# Nanobody swaps against a gammaproteobacterial thioesterase family protein

Target: MRVTMPTPEQVRQLPELARVRVPKEWEDMNGHVNVKHHLTMYDLTSDPLLELLGISEEWVRTQRVGLFDLEHHIWFLQEVHVGEEISLFLRFTARNEKRVQGHVFLLNITHDRLASVVEFVSAAADLDARRTVPLPVVVANGIDVLMARQRALDWTAPPSGAISI

Starting nanobody (numbered sequentially, not by an antibody scheme): QVQLQESGGGLVQPGGSLRLSCAASGDISDVYLMGWYRQSPGKQRELVATILGGSPRPHVYSVKGRFTISRENAKNAWYLQMNSLKPEDTGVYYCHARGWLGEESWGQGTQVTVSS

The two are predicted to dock like this:
Amino acid sequence: MRVTMPTPEQVRQLPELARVRVPKEWEDMNGHVNVKHHLTMYDLTSDPLLELLGISEEWVRTQRVGLFDLEHHIWFLQEVHVGEEISLFLRFTARNEKRVQGHVFLLNITHDRLASVVEFVSAAADLDARRTVPLPVVVANGIDVLMARQRALDWTAPPSGAISI
Amino acid sequence: QVQLQESGGGLVQPGGSLRLSCAASGDISDVYLMGWYRQSPGKQRELVATILGGSPRPHVYSVKGRFTISRENAKNAWYLQMNSLKPEDTGVYYCHARGWLGEESWGQGTQVTVSS
């Protein structure tokens, strides 16, 4: 299935959760950013996402519920190099009672290019019992509000065809 | 329709302090990200610090521990406290706001000059 990627201008319409200059420690022996650090860059969105949804660290500690990734589908589009500035943008595309689906877009700001895209499915889980649970109401509501705002956009996030909630 | 106005710039000696203020007017209900950028002579505009929700996020390493961003929701304002100023901090400082659909608003800029 052919997948049409959004343009840098379209990606910039999404919430920007992180912006960093690629540090030297992410470089591999070949002078490129090691592929494992694309996941590191993704993880930069984790705490900002909670803040965006209005979820405090204290709430997380007391509720003992976390979000866990179940599946990723990754498109590697362009290389990223040390010293370049990158940003990470988020779009949720669907959710049900327990799971949420979305995309994180890695934009190379220095070169104005989309560098990678991850489609993800995540689930809420009880941290003590280690079982999936329904999304907490505050999380589900925050996701729904964000998705409702983004319905005004005139493009759709690229489906892999391989990930479902 | 967010309008931003900076204040608090000026001339200061090395080691001094300034507090920049950004006052927002208009409908700020759509703003989720607030911040400060700066532009030094002959250089591109760079991100200094942002607030996403309530958490300050300093961006430029050279200002870590010296600059603090904060917000005052009752006044629709955010601030950049700049301490231990150095000549390399000289530049035009812009406040910035970003809305949920990527809308950006910029102030006119305020000059900060750090010189003996």

All structures and outcomes here are computed predictions, and none has been checked by experiment.

## L101→M

Q: How does L101→M in the nanobody's CDR3 compare with the parent, meaning the best design so far?

A: It is strongly disfavored by the calculation. Leucine rests against target L153, whereas the methionine design cannot be placed reliably. A branched side chain may suit this spot better than a flexible one. The starting sequence remains the parent.

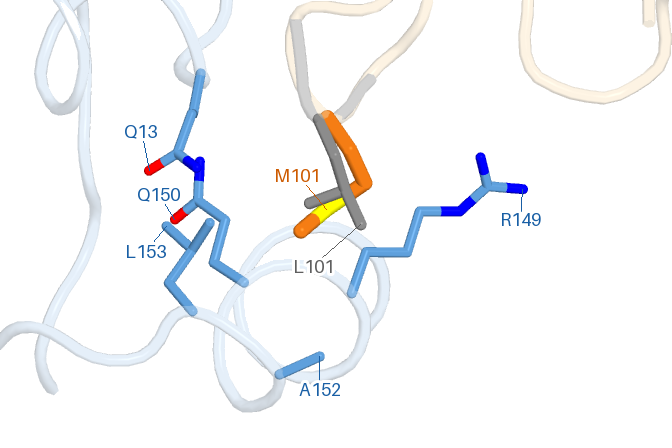
L101→M near target R149, Q150 and L153, with the old side chain gray, the new one orange and target residues blue. Only one of the repeated predictions is pictured each time, with dashes for its possible hydrogen bonds; a bond that most other predictions lack is treated as absent in the text.

## Y32→T

Q: What does Y32→T do in CDR1?

A: The calculation disfavors it heavily. Tyrosine lies against target P15 and L52 and hydrogen-bonds to the target's E16 backbone. With threonine the binding mode becomes uncertain, plausibly because its short side chain cannot span these partners.

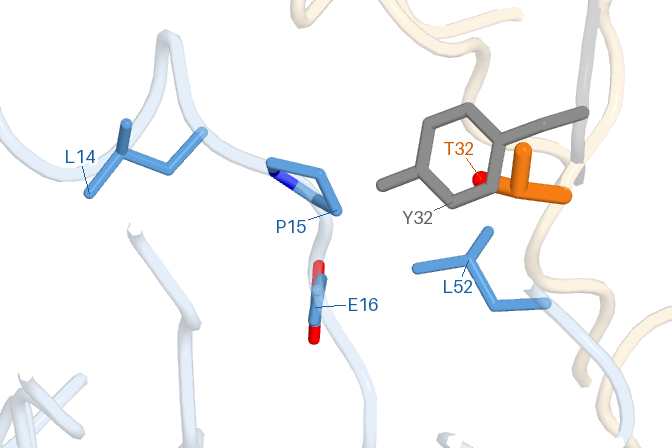
Y32→T beside target P15, E16 and L52.

## Y32→W, G53→D and R98→M

Q: What happens when Y32→W, G53→D and R98→M span the three CDRs?

A: The combination is sharply disfavored and yields no dependable pose. Tryptophan lacks tyrosine's hydroxyl, aspartate adds negative charge where glycine grazes target E51, and methionine cannot reproduce arginine's hydrogen bond to the target's R12 backbone. Any of these could contribute.

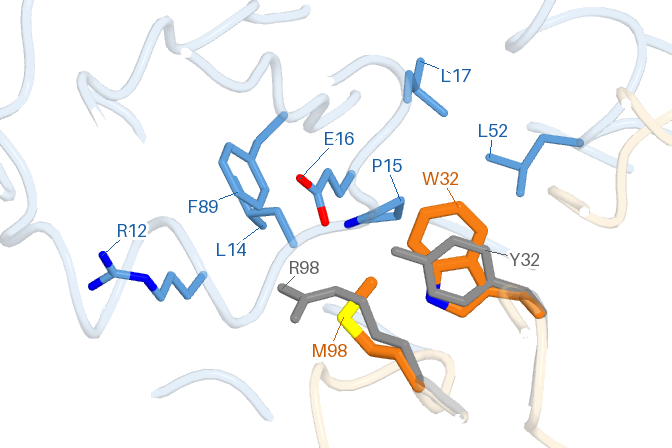
Y32→W and R98→M laid onto the parent's pose, near target R12, P15, E16 and L52.

## G102→L

Q: How does G102→L in CDR3 fare?

A: It is disfavored by a wide margin. The glycine's backbone hydrogen-bonds to the backbone of target Q13, and the leucine design has no trustworthy placement. Such a close approach may leave little room for a side chain.

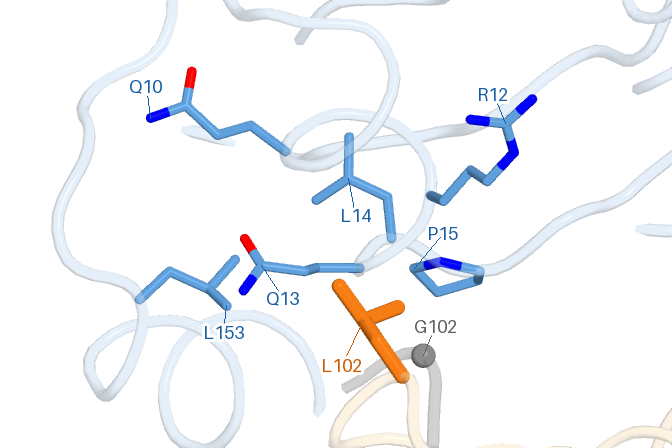
G102→L laid onto the parent's pose, near target R12, Q13 and L14.

## S55→Y, W100→Q and G102→I

Q: What follows from S55→Y in CDR2 with W100→Q and G102→I in CDR3?

A: The calculation strongly disfavors the set. In the parent, serine touches and hydrogen-bonds to target E51, tryptophan contacts target P15, L52, L146 and R149, and glycine pairs with the target's Q13 backbone. The new pose is unresolved. Losing tryptophan's broad surface and crowding the other sites are plausible causes, but they cannot be separated.

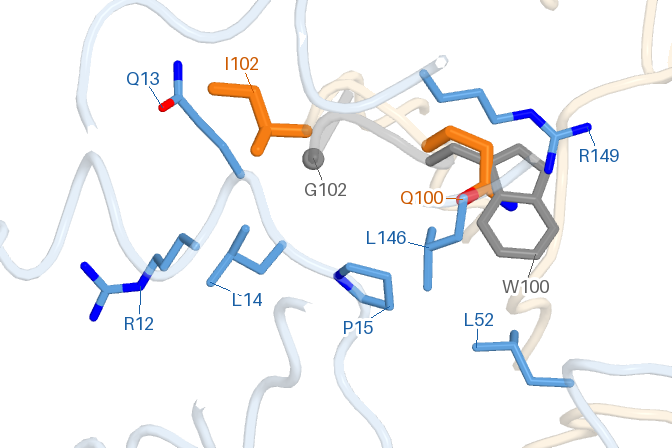
W100→Q and G102→I laid onto the parent's pose, near target Q13, P15, L146 and R149.

## L52→I, G53→L and R57→T

Q: How does CDR2 respond to L52→I, G53→L and R57→T?

A: This design is heavily disfavored. Binder L52 sits against target L17, P48, E51 and L52, while G53 and R57 only brush target E51 and P48, respectively. No convincing arrangement emerges afterward. Altered branching and added bulk might distort the loop, though no single swap can be blamed.

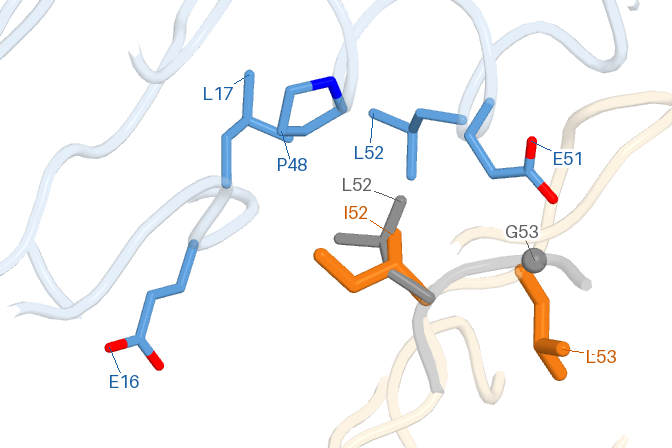
L52→I and G53→L laid onto the parent's pose, near target L17, P48, E51 and L52.

## G54→H

Q: What is the effect of G54→H in CDR2?

A: The calculation is essentially indifferent. Glycine hardly meets target E51, whereas histidine hydrogen-bonds to it through its own backbone. Meanwhile, binder L52 loses contact with target L52, so gain and loss may cancel. The parent stays unchanged.

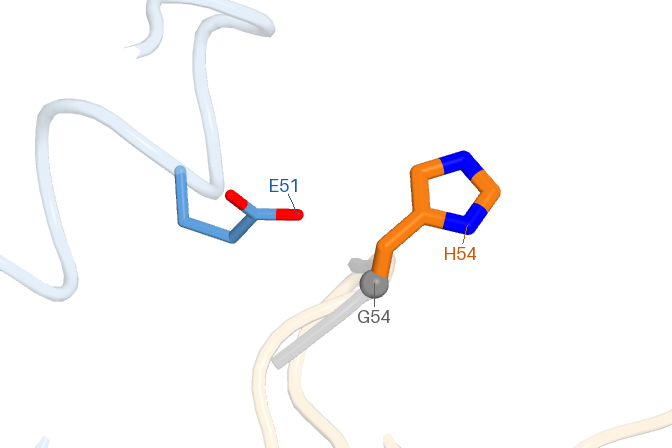
G54→H beside target E51.

## Y32→R, L33→M and R57→S

Q: Where do Y32→R and L33→M in CDR1, plus R57→S in CDR2, leave the design?

A: They leave it strongly disfavored, with its position on the target unclear. Binder L33 and R57 only skim target E16 and P48, respectively, while Y32 supplies both packing and a hydrogen bond. Losing that ring is a reasonable suspect, although it is not isolated here.

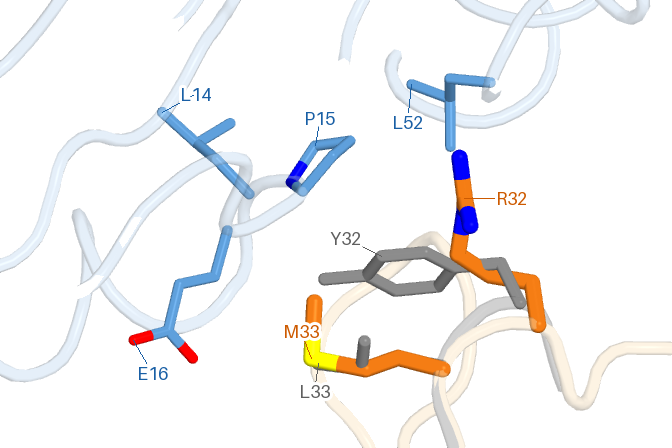
Y32→R and L33→M laid onto the parent's pose, near target P15, E16 and L52.

## H59→L

Q: What comes of H59→L in CDR2?

A: It is disfavored by the calculation. Histidine leans on target R19 and hydrogen-bonds to target E85. Leucine keeps no lasting target contact, and binder L52 also loses its packing against target E51. These charged neighbors probably suit a polar ring better than a hydrocarbon.

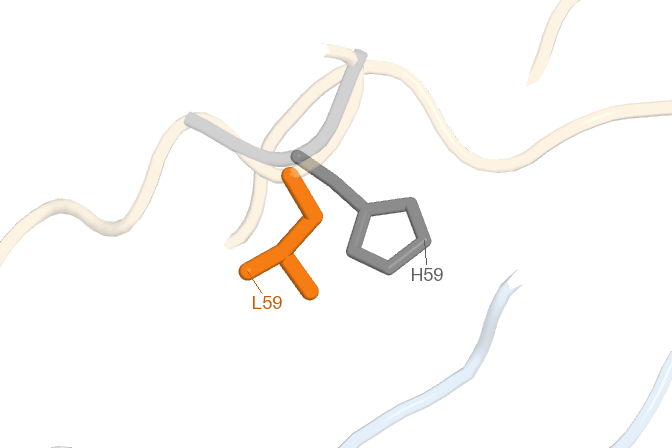
H59→L with the old binder laid onto the new pose and no target residue close enough to draw.

## G102→F

Q: How is G102→F in CDR3 judged?

A: The calculation disfavors it severely. Glycine's backbone bond to target Q13 gives way to an undetermined pose. As with leucine, the likely explanation is too much bulk, or a loop shape that needs glycine's flexibility.

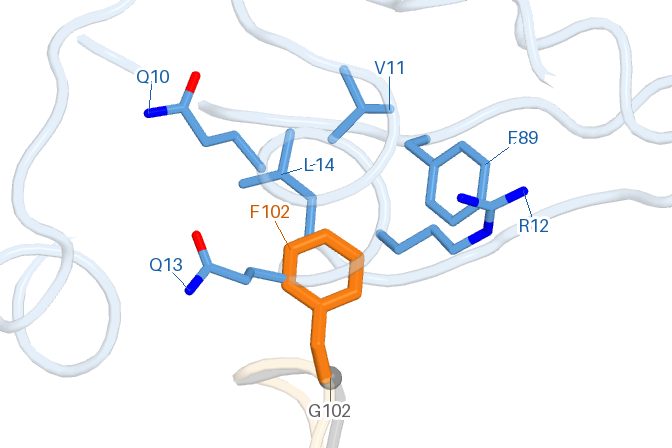
G102→F laid onto the parent's pose, near target R12, Q13 and L14.

## R98→K

Q: What does R98→K change in CDR3?

A: This swap is favored by the calculation. Arginine hydrogen-bonds to the target's R12 backbone, while lysine instead forms a salt bridge with target E16. Both are positive, so the benefit probably comes from where lysine places its charge. This design becomes the parent.

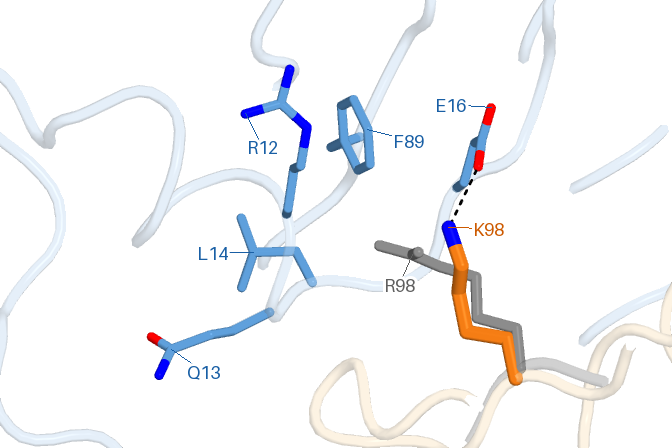
R98→K near target R12 and E16.

## L52→F, G53→S and G54→F

Q: How do L52→F, G53→S and G54→F perform together in CDR2?

A: The calculation favors them. Binder L52 touches target P48 and L52 in this parent, and F52 touches target L17 and P48. Both glycines only graze target E51. Afterward, S53 has no persistent contact, but F54 lies against target P48, E51 and L52.

Binder R57 trades a hydrogen bond to the target's L17 backbone for a salt bridge with target E51, and binder Y32 loses contact with target L52. The rings plausibly cover this largely nonpolar patch more fully, though credit belongs to the group. All three swaps join K98 in the new parent.

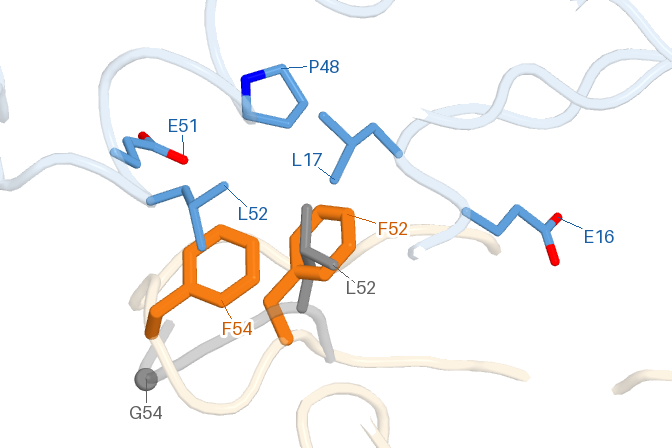
L52→F and G54→F near target L17, P48, E51 and L52.

## F54→H, S55→D and R57→I

Q: What results from F54→H, S55→D and R57→I in CDR2?

A: The trio is greatly disfavored, and the complex is poorly defined. In the parent, all three positions engage target E51: F54 by packing, S55 by packing and a hydrogen bond, and R57 by a salt bridge. Adding negative charge while removing positive charge probably suits that glutamate badly. Histidine is roughly neutral when it replaces G54 alone, so its share here is uncertain.

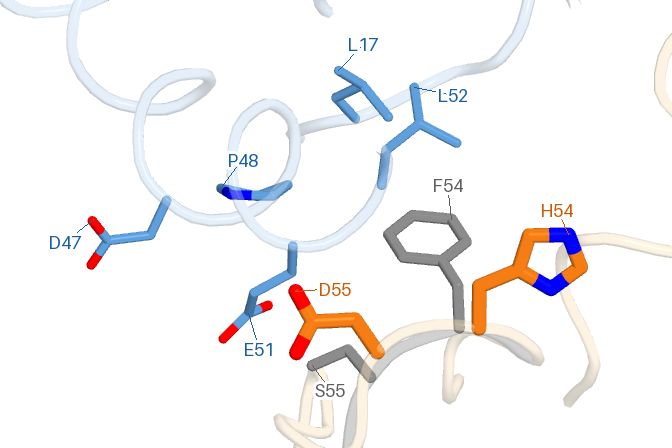
F54→H and S55→D laid onto the parent's pose, near target P48, E51 and L52.

## L101→W

Q: How does L101→W in CDR3 measure up?

A: The calculation comes down firmly against it, disfavoring it by a large margin. Leucine now nestles against target R149, Q150 and L153, while the tryptophan design has no reliable fit. Taken with methionine, this suggests that shape matters here beyond hydrophobicity.

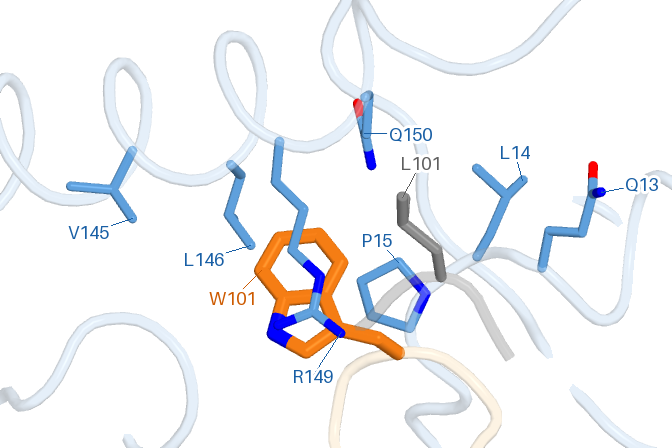
L101→W near target R149 and Q150.

## F52→Y, K98→R and W100→F

Q: What happens with F52→Y in CDR2 alongside K98→R and W100→F in CDR3?

A: Though chemically conservative, the set is strongly disfavored and leaves the pose in doubt. Tyrosine adds a hydroxyl where phenylalanine meets target L17 and P48, arginine replaces the lysine paired with target E16, and phenylalanine shrinks the ring contacting target P15, L52, L146 and R149. Their individual effects are unknown, and the parent stands.

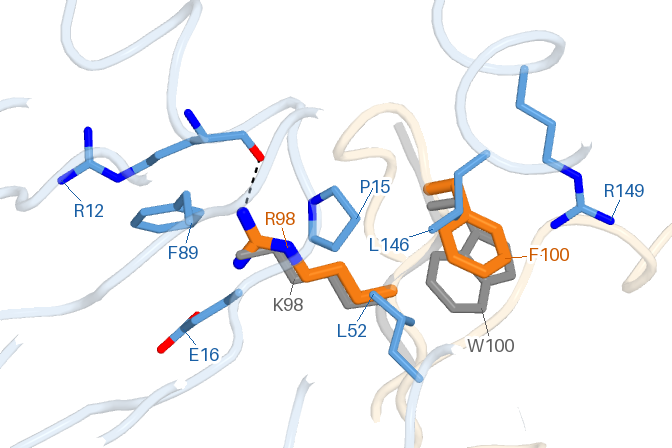
W100→F and K98→R near target P15, E16, L146 and R149.

## What this target wants

The best design carries L52→F, G53→S, G54→F and R98→K. The calculation strongly favors it over the start and models its interface confidently.

Final nanobody: QVQLQESGGGLVQPGGSLRLSCAASGDISDVYLMGWYRQSPGKQRELVATIFSFSPRPHVYSVKGRFTISRENAKNAWYLQMNSLKPEDTGVYYCHAKGWLGEESWGQGTQVTVSS

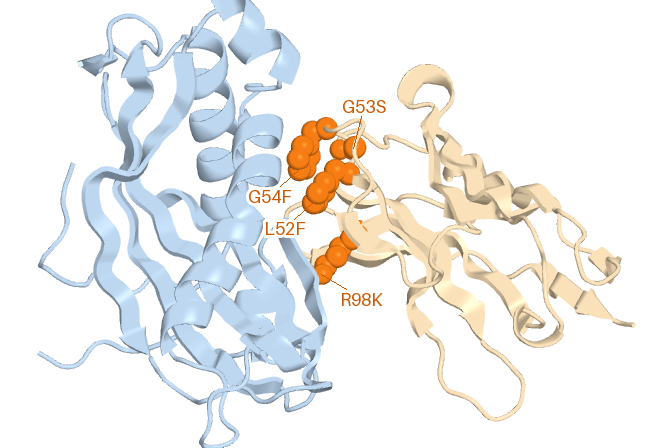
The final complex, with the target pale blue, the binder pale orange and side chains that differ from the start as orange spheres.

The predictions favor nonpolar packing flanked by well-placed positive charges. Binder F52 and F54, supported only as a group with S53, cover target L17, P48 and L52. Binder K98 pairs with target E16, while binder R57 and S55 offer a positive charge and a hydrogen bond to target E51.

They also favor keeping the binder's aromatic Y32 at target P15 and E16, its branched L101 against target R149, Q150 and L153, and its G102 at the target's Q13 backbone. Binder H59, which finally rests on target A18, is preferred to leucine. Binder W100 bridges target P15, L52, L146 and R149 and appears worth keeping, although it is never swapped alone.

The predictions advise against bulk at binder position 102, a short side chain at 32, and methionine or tryptophan at 101. More tentatively, since the evidence comes from combined swaps, they disfavor acidic side chains near target E51.